Engineer: A phenylalanine on a helix of our target, an archaeal N-alpha-acetyltransferase, sits ringed by side chains from a 90-residue minibinder.

The target sequence is MTFIVREAQREDLSKVIKINREVLPENYPPFYFELHLNQFGKAFLVAEENGEVLGYIMCRVEYDNLYTNPSKVGKRGHIISLAVVESARRRGIGTALMIEAMESMKKFYGAEEYYLEVRVSNEPAIRLYKKLGYSVIKVIPNYYLDGEDAYLMARPA

The starting binder is MSQRELKEKMMRAKGYVKELKRIIKENPGITVDELFEEAIKVAKKYFTEDEVEQIKEFIKEFREKYPEAEDPNEALYAVEYFVSFNIVLN

Predicted structure:
Amino acid sequence: MTFIVREAQREDLSKVIKINREVLPENYPPFYFELHLNQFGKAFLVAEENGEVLGYIMCRVEYDNLYTNPSKVGKRGHIISLAVVESARRRGIGTALMIEAMESMKKFYGAEEYYLEVRVSNEPAIRLYKKLGYSVIKVIPNYYLDGEDAYLMARPA
Amino acid sequence: MSQRELKEKMMRAKGYVKELKRIIKENPGITVDELFEEAIKVAKKYFTEDEVEQIKEFIKEFREKYPEAEDPNEALYAVEYFVSFNIVLN
């Protein structure tokens, strides 16, 4: 069985929101998903298999000082939310979503770097991001609601 | 747009959002409508008249489309998004 990665459609949003609530402690209101789909839809992707959404990635592109080149202001590709249903993990879905989203942010939105926040305890995700060329830039203390620190990780596009 | 112009727009947007976050923190009972009133008032401090009008139009459209949004932090998310991607990027 192979999954595909494709752009999210409006009719996918209820499934995306359900996955977000079931898989991640960081939950966003429905309009926030709608805003990202409307503005950055080419970097809002789902992984699907036989009509079933197994995961999603939601991104945006921001203007700010670059983490990978702090003297320059440019376009930062921000991975806001990435989730894969538990039953579909360890199949490369997270990797595929990340690769396709990075390609889209660069191609369609001009991203010059990519960055994300990750729980310092999330070793599997940190290993994935390092394998994809991300480095830890800094620690953000008490970033998450439960008080856990985040690593801010980034890489050039 | 020049690097200087982009940096100036970014700093104004960051200051604006920071002030709205402070208002929510200092007024824990603030409603969505009260926050949007503050967002327009504060916007005059950070943005041009034309940009303030764009923010006002966005707020009007948001309330019409999402009348069920009752959390002022959700209103902040919406305003932050609009300013970041429709004011700064333009």

Analyst: Every structure and outcome here is predicted, not measured. That phenylalanine is the target's F31, met by binder residues F62, Y66, E74, Y77 and A78. The binder's fourth helix continues past target L35, H36 and F40, while its first helix lies against target strand residues Y63, D64 and V73.

Engineer: With that as the working design, how does Q3K/K14N in the first helix fare?

Analyst: It ranks worse. Binder Q3 hydrogen-bonds to the backbone of target V73, and K14 forms a salt bridge with target D64. The candidate has no reliable pose, and neither mutation can be blamed separately.

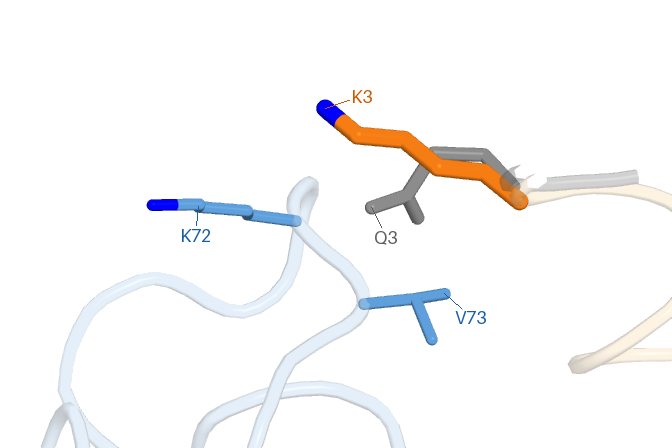
Q3K near target K72 and V73, with the old side chain gray, the new one orange and target residues blue. Each close-up shows one of several predicted models, with close polar atoms joined by dashes; the text counts only contacts that most of the models share.

Engineer: What about Y81R, in the fourth helix?

Analyst: Predicted binding is far weaker. The tyrosine rests against target L35, H36 and Q39 and hydrogen-bonds to the L35 backbone. Arginine cannot be placed with confidence, though its positive charge may be unwelcome near target R60.

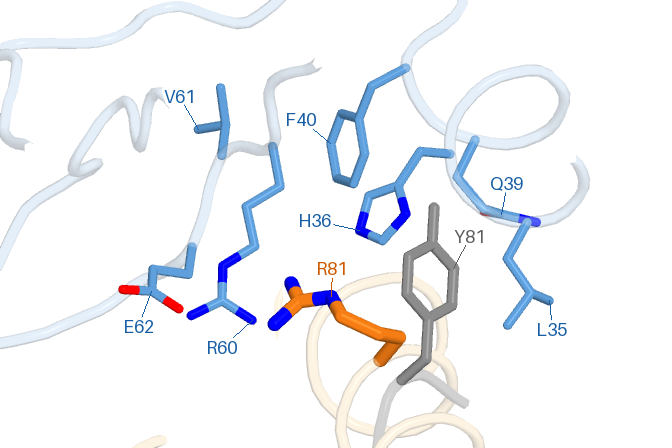
Y81R with target L35, H36, Q39, F40 and R60.

Engineer: And Y81F?

Analyst: That ranks far better and becomes the working design. Phenylalanine gives up the hydrogen bond, keeps the packing and adds target F40. Elsewhere, binder Q3 loses its backbone bond and Y77 leaves target F31. The ring perhaps fits more comfortably without its hydroxyl.

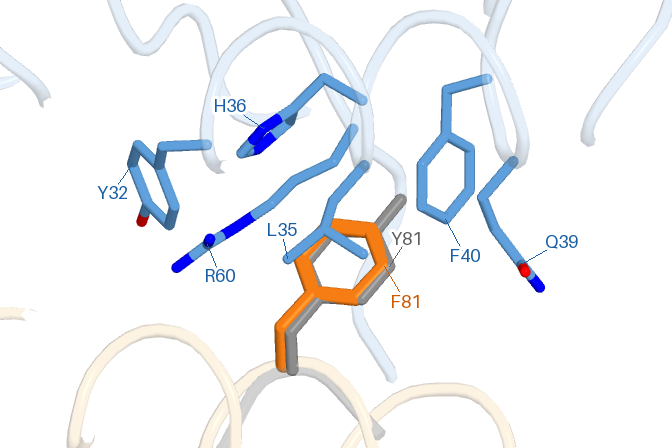
Y81F among target L35, H36, Q39 and F40.

Engineer: What does K14N do alone?

Analyst: It weakens predicted binding. The salt bridge to target D64 disappears, and asparagine finds no lasting partner, presumably because it is shorter and uncharged.

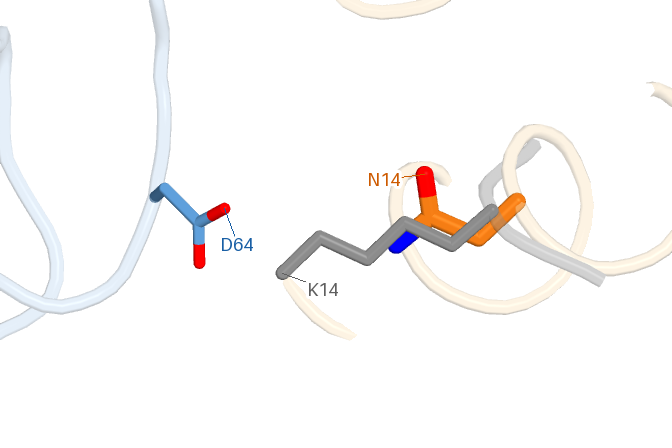
K14N beside target D64.

Engineer: How about E74V, early in the fourth helix?

Analyst: The candidate ranks far worse. Glutamate lies against target P29 and F31, whereas valine reaches only F31, and binder Y66 stops packing against target E34. A charged side chain can pack through its carbon stem, which short, branched valine may be unable to imitate.

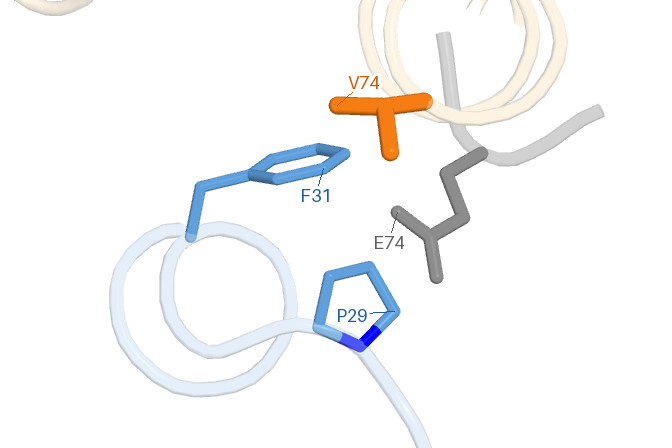
E74V with target P29 and F31.

Engineer: Back at position 81, what comes of F81N?

Analyst: The ranking hardly moves, so phenylalanine stays. Asparagine leaves target L35 and H36, keeps Q39 and F40, and hydrogen-bonds to Q39 and R60. The binder shifts, gaining first-helix contacts while its E74 and F85 lose some packing. These changes may cancel out.

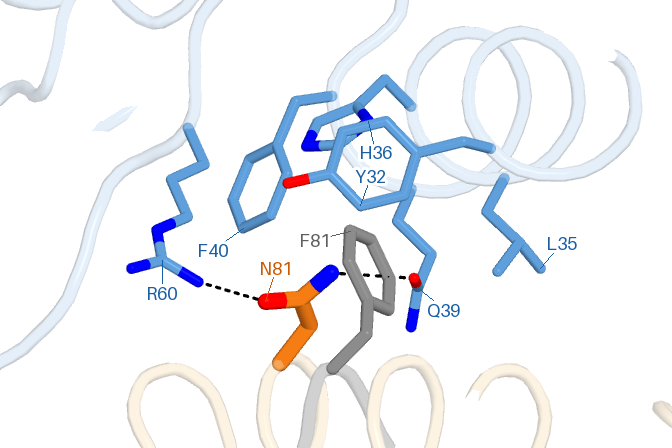
F81N near target L35, H36, Q39, F40 and R60.

Engineer: And F81L?

Analyst: Predicted binding is stronger, and leucine is carried forward. It keeps target L35 and H36 and trades Q39 and F40 for R60. Binder K7, E74 and Y77 gain contacts with target V73, Y32 and H36 respectively, although binder F85 loses R60 and E62. A smaller side chain may let its neighbors settle closer.

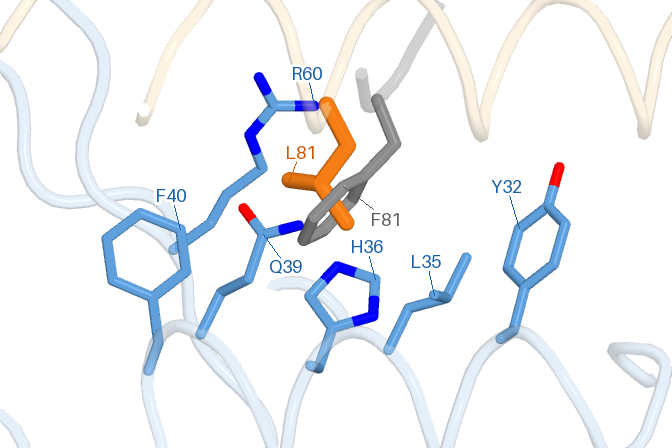
F81L among target Y32, L35, H36 and R60.

Engineer: What happens with K7Y/S84L, in the first and fourth helices?

Analyst: The pair ranks far worse. In the working design, K7 touches target V73 and S84 hydrogen-bonds to target R60. Leucine's side chain cannot make that bond, but the new pose is too uncertain to interpret, and either mutation could be responsible.

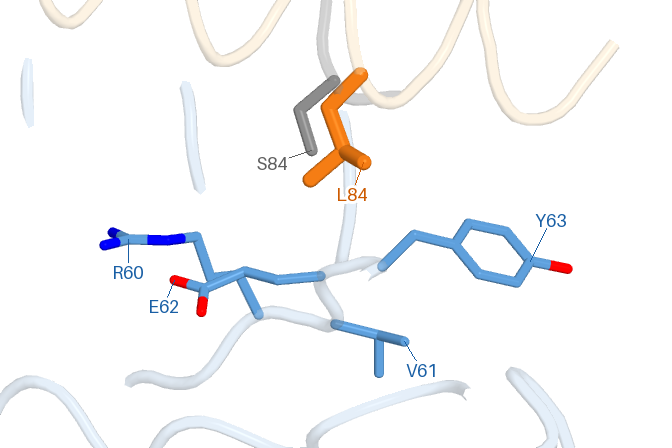
S84L near target R60, V61, E62 and Y63.

Engineer: And M10V/Y77M, in the same helices?

Analyst: This candidate ranks better and becomes the working design. V10 keeps target Y63 and D64 but lets go of V73, which binder L6 picks up. Y77 lay against target Y32 and H36, hydrogen-bonding to H36 and R60, while M77 nestles against Y28 and Y32. Flexible methionine may suit those rings, though the credit belongs to the pair.

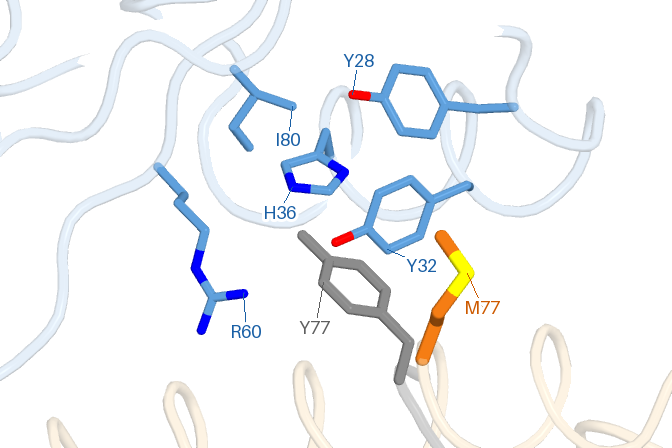
Y77M with target Y28, Y32, H36 and R60.

Engineer: Further along the fourth helix, what about F85Y?

Analyst: Predicted binding is essentially unchanged, and F85 stays. Either ring rests on target Q39 and F40, and the hydroxyl gains no evident partner.

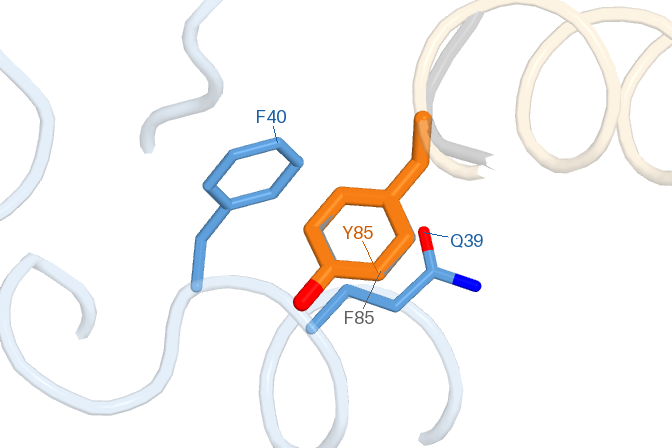
F85Y beside target Q39 and F40.

Engineer: How does E80W, in that helix, do?

Analyst: It ranks far worse. Glutamate forms a salt bridge with target R60, despite sitting near the negative E62. Tryptophan merely leans on R60, and binder S84 loses its hydrogen bond there. Binder M77 and L81 also lose target Y28 and Q39 respectively. New packing elsewhere apparently cannot compensate.

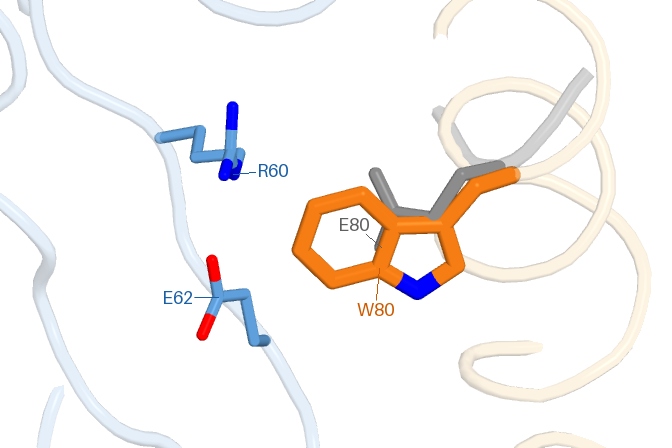
E80W with target R60 and E62.

Engineer: And E80H?

Analyst: Weaker predicted binding follows. Histidine holds no consistent contact with the target, and the same Y28 and Q39 contacts go. Both replacements suggest that the salt bridge outweighs any repulsion from target E62.

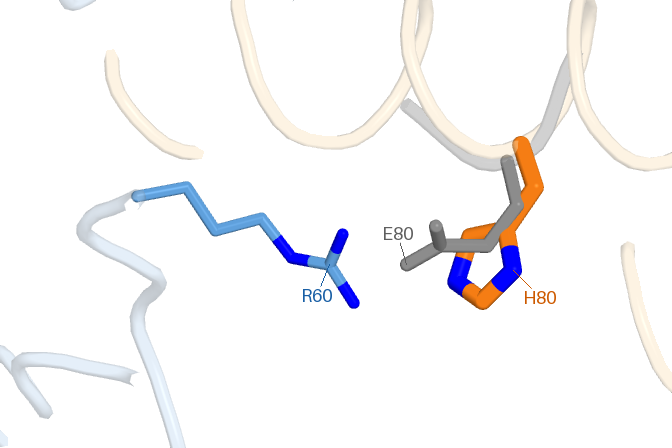
E80H beside target R60.

Engineer: In the first helix, what about L6M/K7I?

Analyst: Together they rank worse. M6 keeps target Y63 but loses V73, while I7 keeps V73 but loses lysine's hydrogen bond to the target S71 backbone. Binder Q3's backbone bond, present again in the working design, also goes. Those bonds may steady the helix, but the mutations' effects cannot be separated.

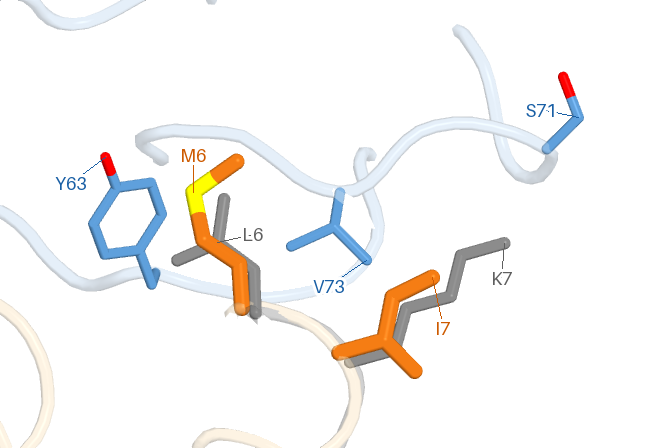
L6M/K7I near target Y63, S71 and V73.

Engineer: What does L81H give?

Analyst: A similar ranking, so leucine remains. Histidine keeps target L35 and H36, exchanges R60 for F40 and hydrogen-bonds to Q39, while binder S84 loses its bond to R60. As with asparagine, a polar group seems acceptable here when it finds a partner.

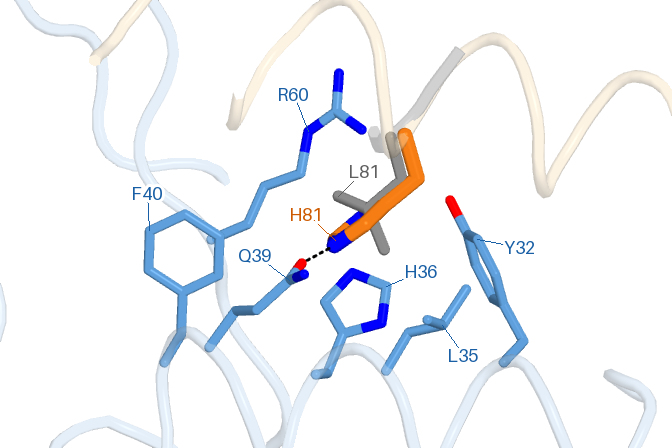
L81H among target L35, H36, Q39 and F40.

Engineer: And Q3Y/A69V, in the first helix and the loop before the fourth?

Analyst: Predicted binding stays about level, and neither is kept. Tyrosine reproduces glutamine's packing and backbone bond at target V73, and valine touches target F31 as alanine does.

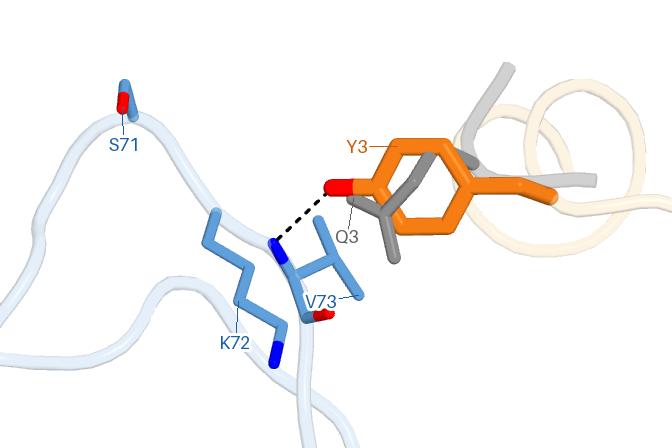
Q3Y with target S71, K72 and V73.

Engineer: How about L89E, near the binder's C-terminus?

Analyst: That one ranks worse. Leucine contacts target F40, Y63 and K75, whereas glutamate keeps only Y63, adding a hydrogen bond to it. Binder E80 also loses its salt bridge. This largely aromatic patch probably prefers a nonpolar partner.

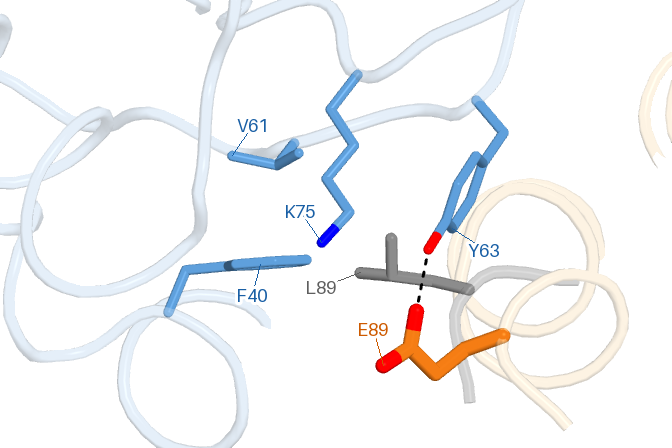
L89E near target F40, Y63 and K75.

Engineer: What about S84M?

Analyst: Predicted binding is much weaker. Serine's hydrogen bond to target R60 vanishes, methionine finds no stable contact, and binder E80 loses its bridge to R60 as well. A small polar side chain seems to suit the space beside that arginine.

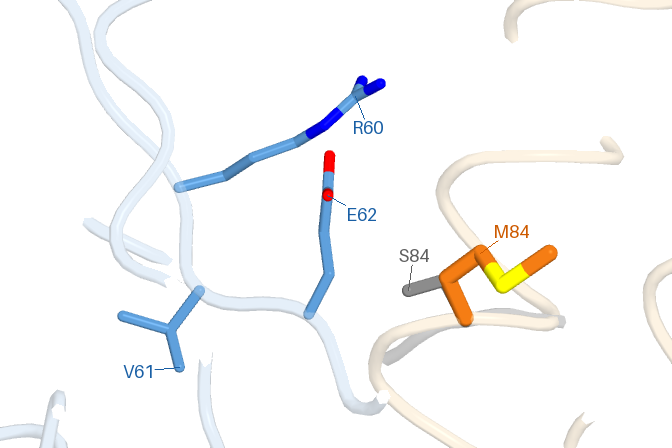
S84M with target R60, V61 and E62.

Engineer: Which design comes out best overall?

Analyst: The one carrying M10V/Y77M/Y81L, which ranks far better than the start and has a confidently predicted interface.

Its sequence is MSQRELKEKVMRAKGYVKELKRIIKENPGITVDELFEEAIKVAKKYFTEDEVEQIKEFIKEFREKYPEAEDPNEALMAVELFVSFNIVLN

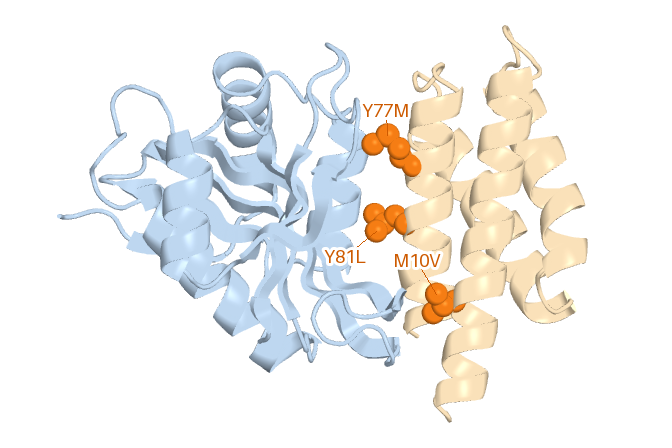
The whole final complex, with the target pale blue, the binder pale orange and the M10V/Y77M/Y81L side chains as orange spheres.

Engineer: So what does this target want from a binder?

Analyst: The predictions favor a fourth helix that combines packing with polar partners for target R60: an acid at binder position 80 and a small hydrogen-bonding residue at 84. At 81 they favor an uncharged side chain smaller than tyrosine, with leucine and histidine about equal. Binder E74 covers target P29 and F31, either phenylalanine or tyrosine serves at 85, and L89 spans target F40 and Y63. In the first helix, they favor K14 opposite target D64, and probably hydrogen bonds to the target backbone from positions 3 and 7. Binder V10 and M77 are supported only as a pair. The changes to avoid are arginine at 81, valine at 74, an acid at 89, bulk at 84, and replacements that break the salt bridges at 14 and 80.